The target was the yeast nuclear protein STH1/NPS1, the ATPase of the RSC chromatin-remodeling complex in Saccharomyces cerevisiae, represented here by a short, largely helical portion. The binder was a nanobody, and both chains are numbered sequentially as shown, with no antibody numbering scheme.

Target sequence: GPHMGIFPTVEKLVEEMREQLDEVDSHPRTSIFEKLPSKRDYPDYFKVIEKPMAIDIILKNCKNGTYKTLEEVRQALQTMFENARFYNEEGSWVYVDADKLNEFTDEWFKEHSS

Starting nanobody: QVQLQESGGGLVQPGGSLRLSCAASGDVDSIVLLGWYRQSPGKQRELVATIVDDRPTIHVYSVKGRFTISRENAKNAWYLQMNSLKPEDTGVYYCHARLFPNGESWGQGTQVTVSS

The site on the target spanned helices and loops. It offered charged residues such as Arg18, Asp25, Glu34 and Asp41, along with nonpolar and aromatic surfaces at Pro28, Ile32, Pro37, Tyr42, Tyr45, Tyr87 and Trp93. All structures and effects on binding described here were computed, and none was tested by experiment. Each step mutated the best design so far and was compared with it.

The first step was L33Y/F100G. The binder's Leu33, in CDR1, lay against the target's Pro28 and Ser31, while Phe100, in CDR3, nestled among the target's Ile32, Pro37, Tyr42 and Tyr45. The pair probably impaired binding and was dropped. Tyr33 kept the leucine's partners, but Gly100 only grazed the surface that the ring had covered. Lost nonpolar packing is the likely cause, although the mutations were not tested separately.

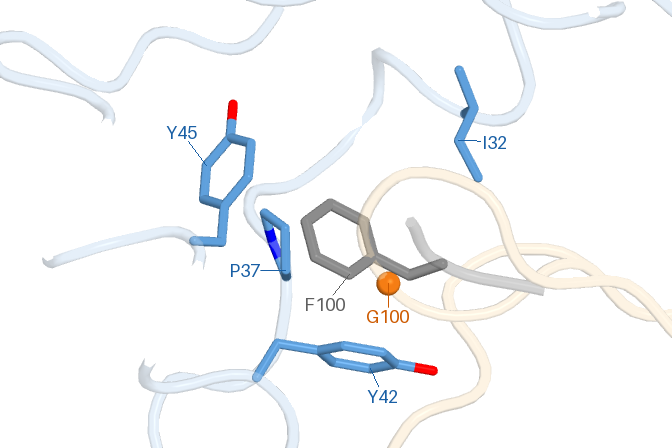
F100G beside the target's Ile32, Pro37, Tyr42 and Tyr45, with the old side chain in gray, the new residue in orange and target residues in blue. The close-ups each come from a single predicted structure, whose polar contacts are dashed; the text goes by what most predictions agree on, which may be fewer bonds.

Next came D27N/G103R. Asp27, in CDR1, hydrogen-bonded to the target's Tyr42, and Gly103, in CDR3, just brushed the target's Trp93. I'd call this pair a predicted winner for binding, and it was carried forward. Asn27 kept the hydrogen bond, Arg103 remained marginal to the interface, and the binder's Asn102 gained packing against the target's Val94. These small shifts do not clearly explain the gain or show which mutation supplied it.

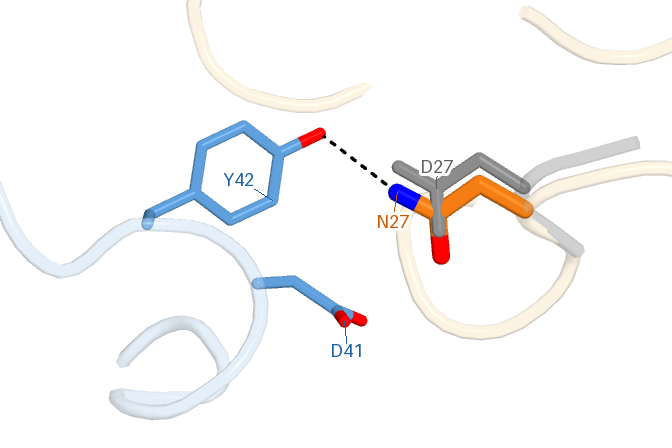
D27N with the target's Asp41 and Tyr42.

The third step was D29S/D53N/T57R. Asp29, in CDR1, formed a salt bridge with the target's Arg40 but sat close to its Asp41. In CDR2, Asp53 likewise paired with the target's Lys35 while facing Glu34, and Thr57 had no lasting contact. With these mutations in place, the target was predicted to be engaged better, and all three were kept.

Ser29 now hydrogen-bonded to Asp41, and Asn53 rested on Lys35. Arg57 reached the target's Glu19 for a salt bridge, hydrogen-bonded to the backbone of Arg18 and lay against Leu21. Neutral polar groups can sit among mixed charges without repulsion, and a long arginine can reach partners that threonine cannot. Either effect may have helped.

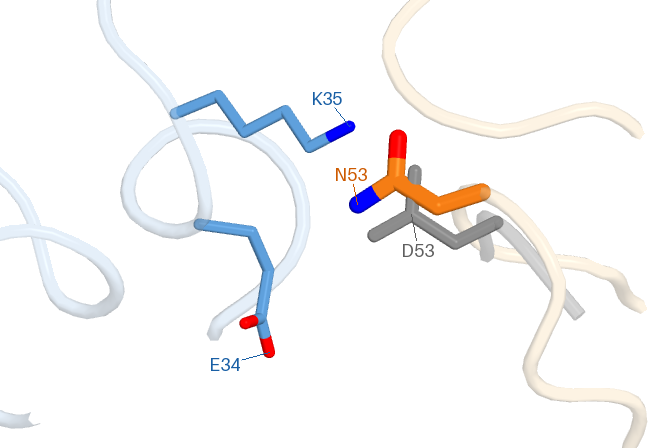
D53N with the target's Glu34 and Lys35.

L33E followed alone, replacing the leucine that lay against the target's Pro28 and Ser31. The bottom line was improved predicted binding, so Glu33 joined the best design so far. It gave up Pro28 but both packed against Ser31 and hydrogen-bonded to it. The binder's Asn53 also gained a hydrogen bond to the target's Lys35 and packing against Glu34. A side chain able to accept a hydrogen bond apparently suited the serine better than a purely nonpolar one.

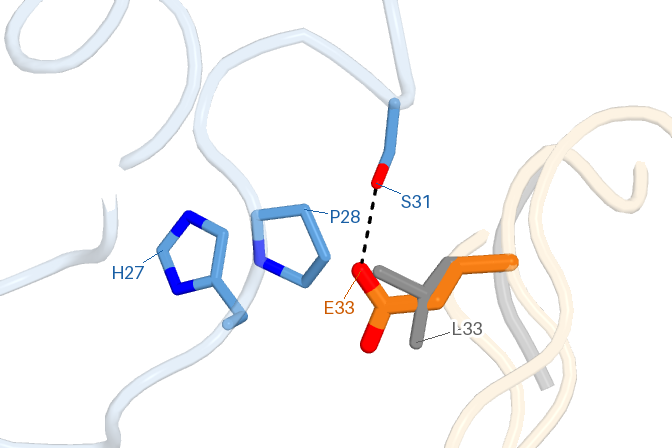
L33E with the target's His27, Pro28 and Ser31.

The fifth step was N27D/F100W/P101L. By then Asn27 only skimmed the target's Asp41 and Tyr42, Phe100 had added Tyr87 to its partners, and its CDR3 neighbor Pro101 also leaned on Tyr87. The combination probably weakened binding and was set aside. Asp27 hardly reached Tyr42, Trp100 kept the other partners but lost Tyr87, and Leu101 touched both Tyr42 and Tyr87. The bulkier ring or the loss of proline's rigidity may have disturbed the loop's fit.

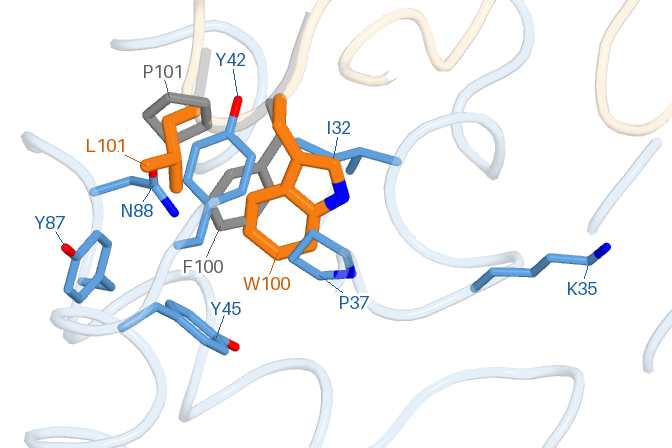
F100W/P101L among the target's Ile32, Pro37, Tyr42, Tyr45 and Tyr87.

Then came T50A/P101S. Thr50, in CDR2, had only a faint contact with the target's Pro28, while Pro101 rested on Tyr87. I'd call this pair a heavy loser in predicted binding, and it was discarded. Ala50 had no steady partner. Ser101 lay against the target's Tyr42 and hydrogen-bonded to it through its own backbone, but both it and Phe100 lost Tyr87. New hydrogen bonds from the binder's Asn102 did not rescue the design. A shifted CDR3 is a plausible cause, though T50A may have contributed.

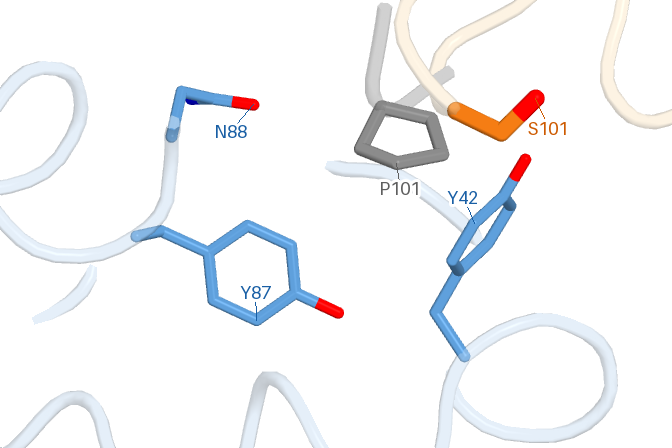
P101S with the target's Tyr42, Tyr87 and Asn88.

The seventh step was N27D/S29D/P56S. Asn27 lay at the fringe of the target's Asp41 and Tyr42, Ser29 hydrogen-bonded to Asp41, and Pro56, in CDR2, had no stable contact. With these in place, the target was modeled as engaged about as well as before, and the best design so far was retained. Asp27 hydrogen-bonded to Tyr42, Asp29 again faced the like charge of Asp41, and Ser56 found no partner. Either the effects canceled or these positions mattered little, which cautions against crediting the earlier gains to the removal of these two aspartates.

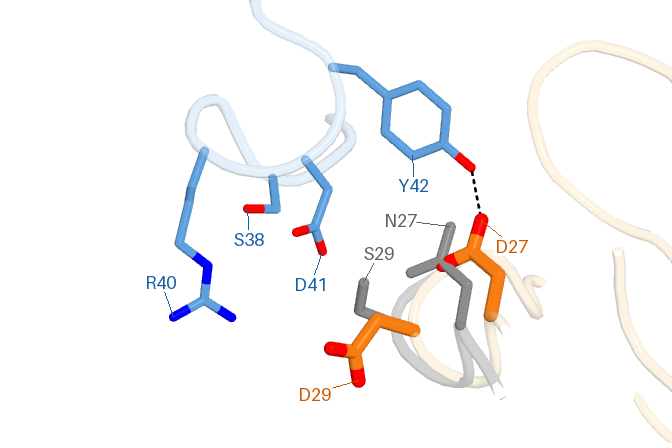
S29D/N27D near the target's Ser38, Arg40, Asp41 and Tyr42.

N53K changed the asparagine that packed against the target's Glu34 and hydrogen-bonded to Lys35. The verdict was much poorer predicted binding, and Asn53 stayed. The complex could not be modeled reliably, so no new contacts could be read. Lysine might have seemed a good partner for Glu34, but it would also bring a longer, positively charged side chain toward Lys35, which may explain the loss.

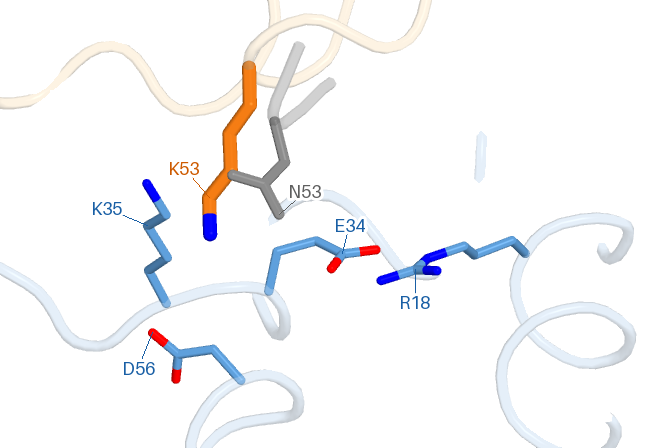
N53K laid onto the earlier design's pose, with the target's Arg18, Glu34, Lys35 and Asp56.

The ninth step was E33R/F100I. Glu33 held the target's Ser31 through packing and a hydrogen bond, and Phe100 sat among Ile32, Pro37 and the tyrosines. The pair probably impaired binding severely and was rejected. No trustworthy pose emerged. Reversing the charge at position 33 and replacing a flat ring with a branched chain at position 100 could each have been responsible.

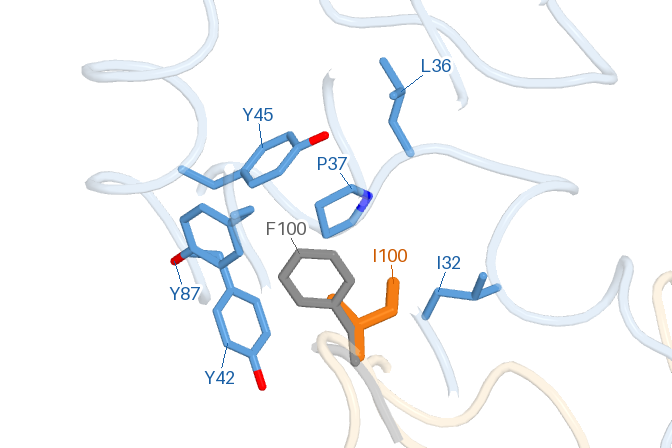
F100I laid onto the earlier design's pose, with the target's Ile32, Pro37, Tyr42, Tyr45 and Tyr87.

F100V then changed only the phenylalanine that contacted the target's Ile32, Pro37, Tyr42, Tyr45 and Tyr87. I'd call it a major loser for predicted binding, and Phe100 remained. The binder's placement became uncertain, this time through a single mutation. Valine is nonpolar too, so the patch seemed to need the shape and reach of the ring as well. Size alone was not the explanation, since the earlier glycine variant, on a different background, had suffered less.

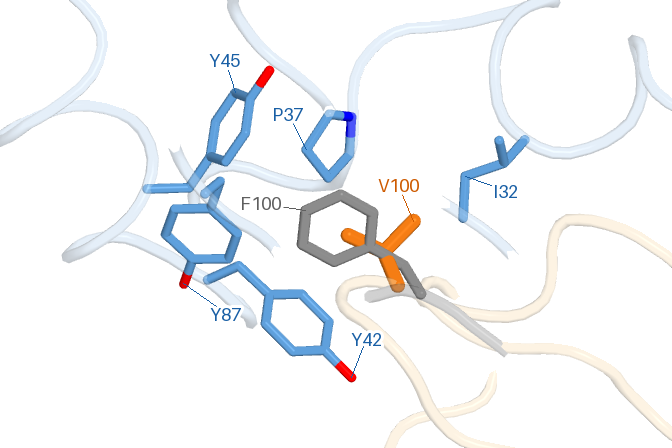
F100V with the target's Ile32, Pro37, Tyr42, Tyr45 and Tyr87.

The eleventh step was R57H/R98N/P101S. Arg57 bound the target's Glu19 and the backbone of Arg18, and Pro101 leaned on Tyr87. Arg98, in CDR3, formed a salt bridge with the target's Asp25, hydrogen-bonded to His27 and lay against His27 and Trp93. With these mutations, the target was predicted to be engaged far less well, and none was kept. The model gave no dependable arrangement. Both salt bridges were presumably forfeited along with the proline, and the blame cannot be divided.

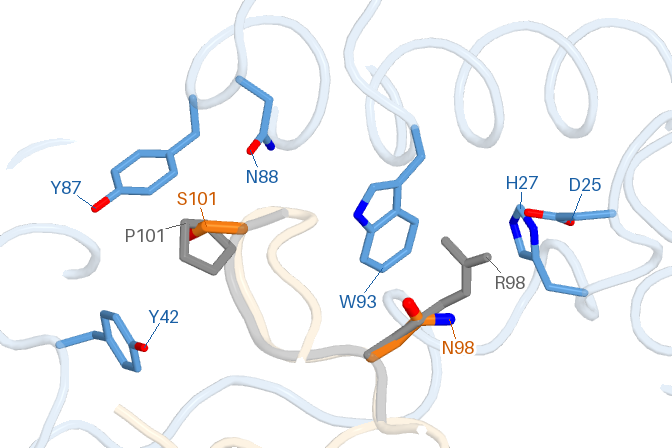
P101S/R98N laid onto the earlier design's pose, with the target's Asp25, His27, Tyr42, Tyr87, Asn88 and Trp93.

R98L changed that CDR3 arginine alone, with its links to the target's Asp25, His27 and Trp93. The result was a steep drop in predicted binding, so Arg98 stayed. Leu98 still packed against Trp93 but lost Asp25 and His27, and the binder's Asn102 lost its backbone hydrogen bond to Trp93. Leucine could imitate the arginine's nonpolar stem, which suggests that the charged, hydrogen-bonding tip was the important part.

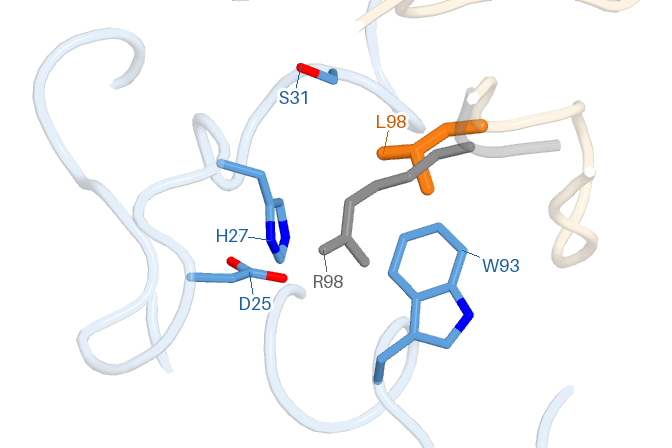
R98L with the target's Asp25, His27, Ser31 and Trp93.

The thirteenth step was N53R/R98Y/R103K. Asn53 contacted the target's Glu34 and Lys35, Arg98 held Asp25, His27 and Trp93, and Arg103 scarcely met Trp93. The trio probably harmed binding greatly and was abandoned. It yielded no reliable complex. A long cation at position 53 and an uncharged residue at position 98 both echoed single mutations that had fared badly, so nothing could be concluded about R103K.

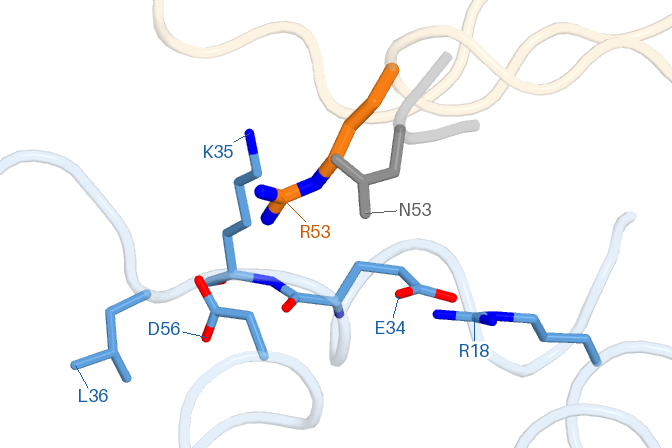
N53R laid onto the earlier design's pose, with the target's Arg18, Glu34, Lys35 and Asp56.

P101I replaced only the proline that rested on the target's Tyr87. I'd call it a loser for predicted binding by a wide margin, and Pro101 was retained. Ile101 packed against Tyr42 instead, and the binder's Phe100 also lost Tyr87, as it had with leucine or serine next door. The binder's Asn102 lost its hydrogen bond to the target's Asn88. Proline restricts the backbone, and it likely held both neighbors in position.

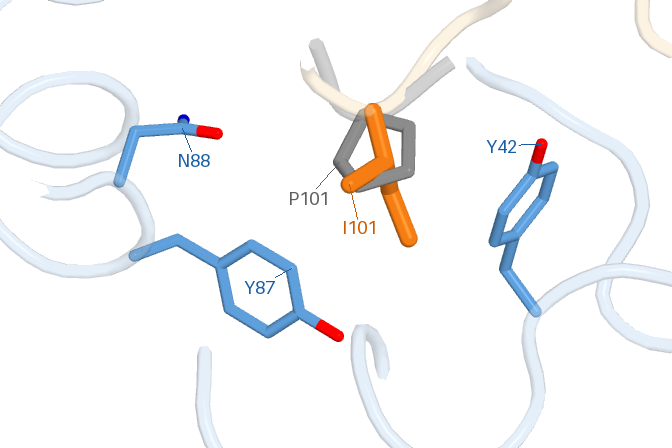
P101I with the target's Tyr42, Tyr87 and Asn88.

The fifteenth step, S29Y, changed the serine that hydrogen-bonded to the target's Asp41. With it in place, modeled engagement of the target was far worse, and Ser29 stayed. No convincing pose was found. Since both serine and aspartate had been accommodated here, the trouble was probably the bulk of the tyrosine ring.

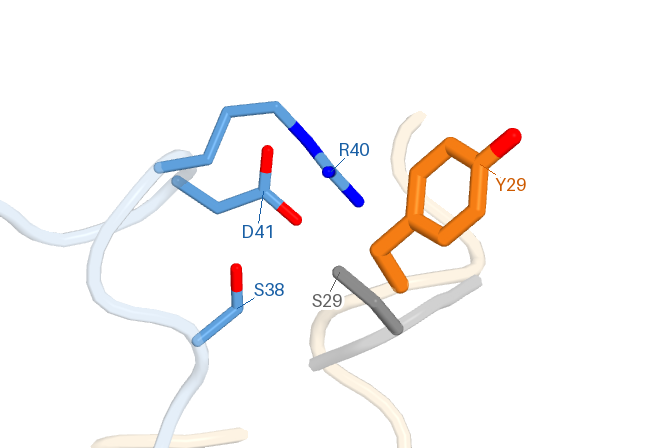
S29Y with the target's Ser38, Arg40 and Asp41.

E33D/R98N/F100L came next. Glu33 bonded to the target's Ser31, Arg98 to Asp25 and His27, and Phe100 covered the patch around Ile32 and Tyr42. The bottom line was much weaker predicted binding, and the set was dropped. The binder could not be placed with confidence. Losing Arg98 or Phe100 had each been very costly alone, so the effect of shortening Glu33 remained unknown.

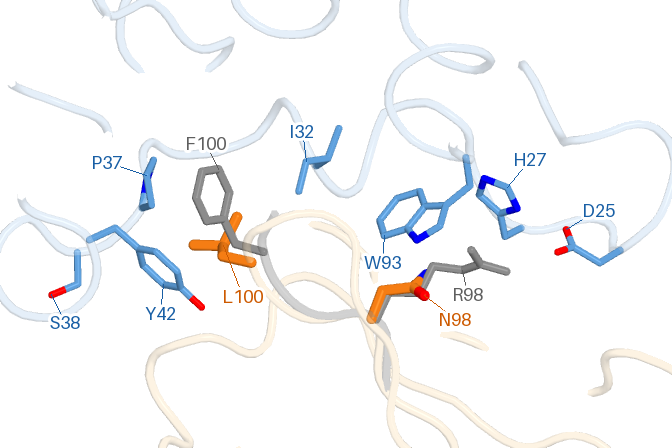
F100L/R98N laid onto the earlier design's pose, with the target's Asp25, His27, Ile32, Pro37, Tyr42 and Trp93.

The seventeenth step was V32I, at a CDR1 valine that packed against the target's Ser31 and Ile32. It probably impaired binding and was not kept. The new isoleucine touched the same residues, but the binder's Phe100 lost the target's Tyr87 and its Asn102 lost Ser92. The extra methylene may have nudged CDR3 out of a snug fit.

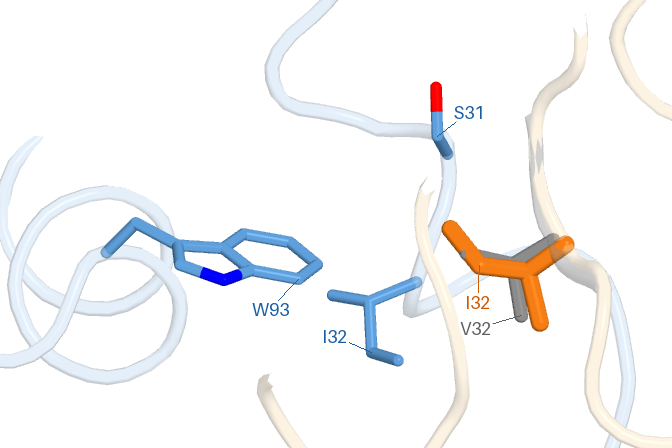
V32I with the target's Ser31, Ile32 and Trp93.

The best design overall was the one reached at the fourth step, carrying D27N/D29S/L33E/D53N/T57R/G103R. It was predicted to bind far better than the starting nanobody, and its interface was modeled with confidence.

Final nanobody: QVQLQESGGGLVQPGGSLRLSCAASGNVSSIVELGWYRQSPGKQRELVATIVNDRPRIHVYSVKGRFTISRENAKNAWYLQMNSLKPEDTGVYYCHARLFPNRESWGQGTQVTVSS

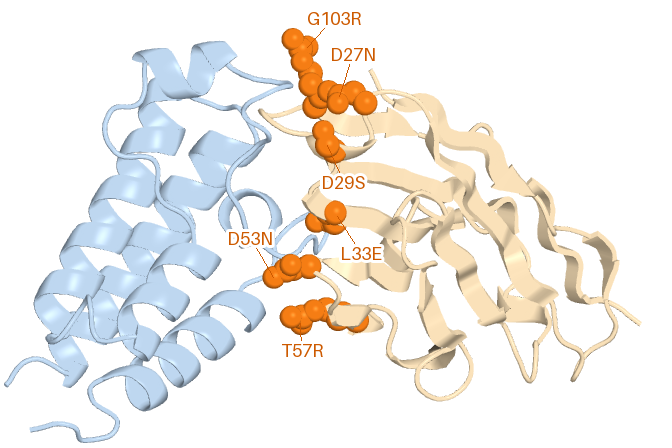
The final complex, with the target in pale blue, the binder in pale orange and side chains that differ from the start as orange spheres.

For this target, the predictions favor a binder anchored through CDR3. That means Arg98 against the target's Asp25, His27 and Trp93, Phe100 on the patch formed by Ile32, Pro37 and the tyrosines, and Pro101 against Tyr87. Asn102, never mutated, completed that loop's contacts at the target's Asn88 and Trp93.

Around this core, they favor a compact valine at binder position 32, a glutamate at 33 to hydrogen-bond with the target's Ser31, and a small polar residue at 29. A neutral asparagine at 53 and an arginine at 57 reaching the target's Glu19 also belong to the favored design, though they arrived in the same step and neither gain was isolated. The predictions argue against a bulky ring at 29, extra volume at 32, a long positive side chain at 53, and any of the replacements tried for Arg98, Phe100 or Pro101.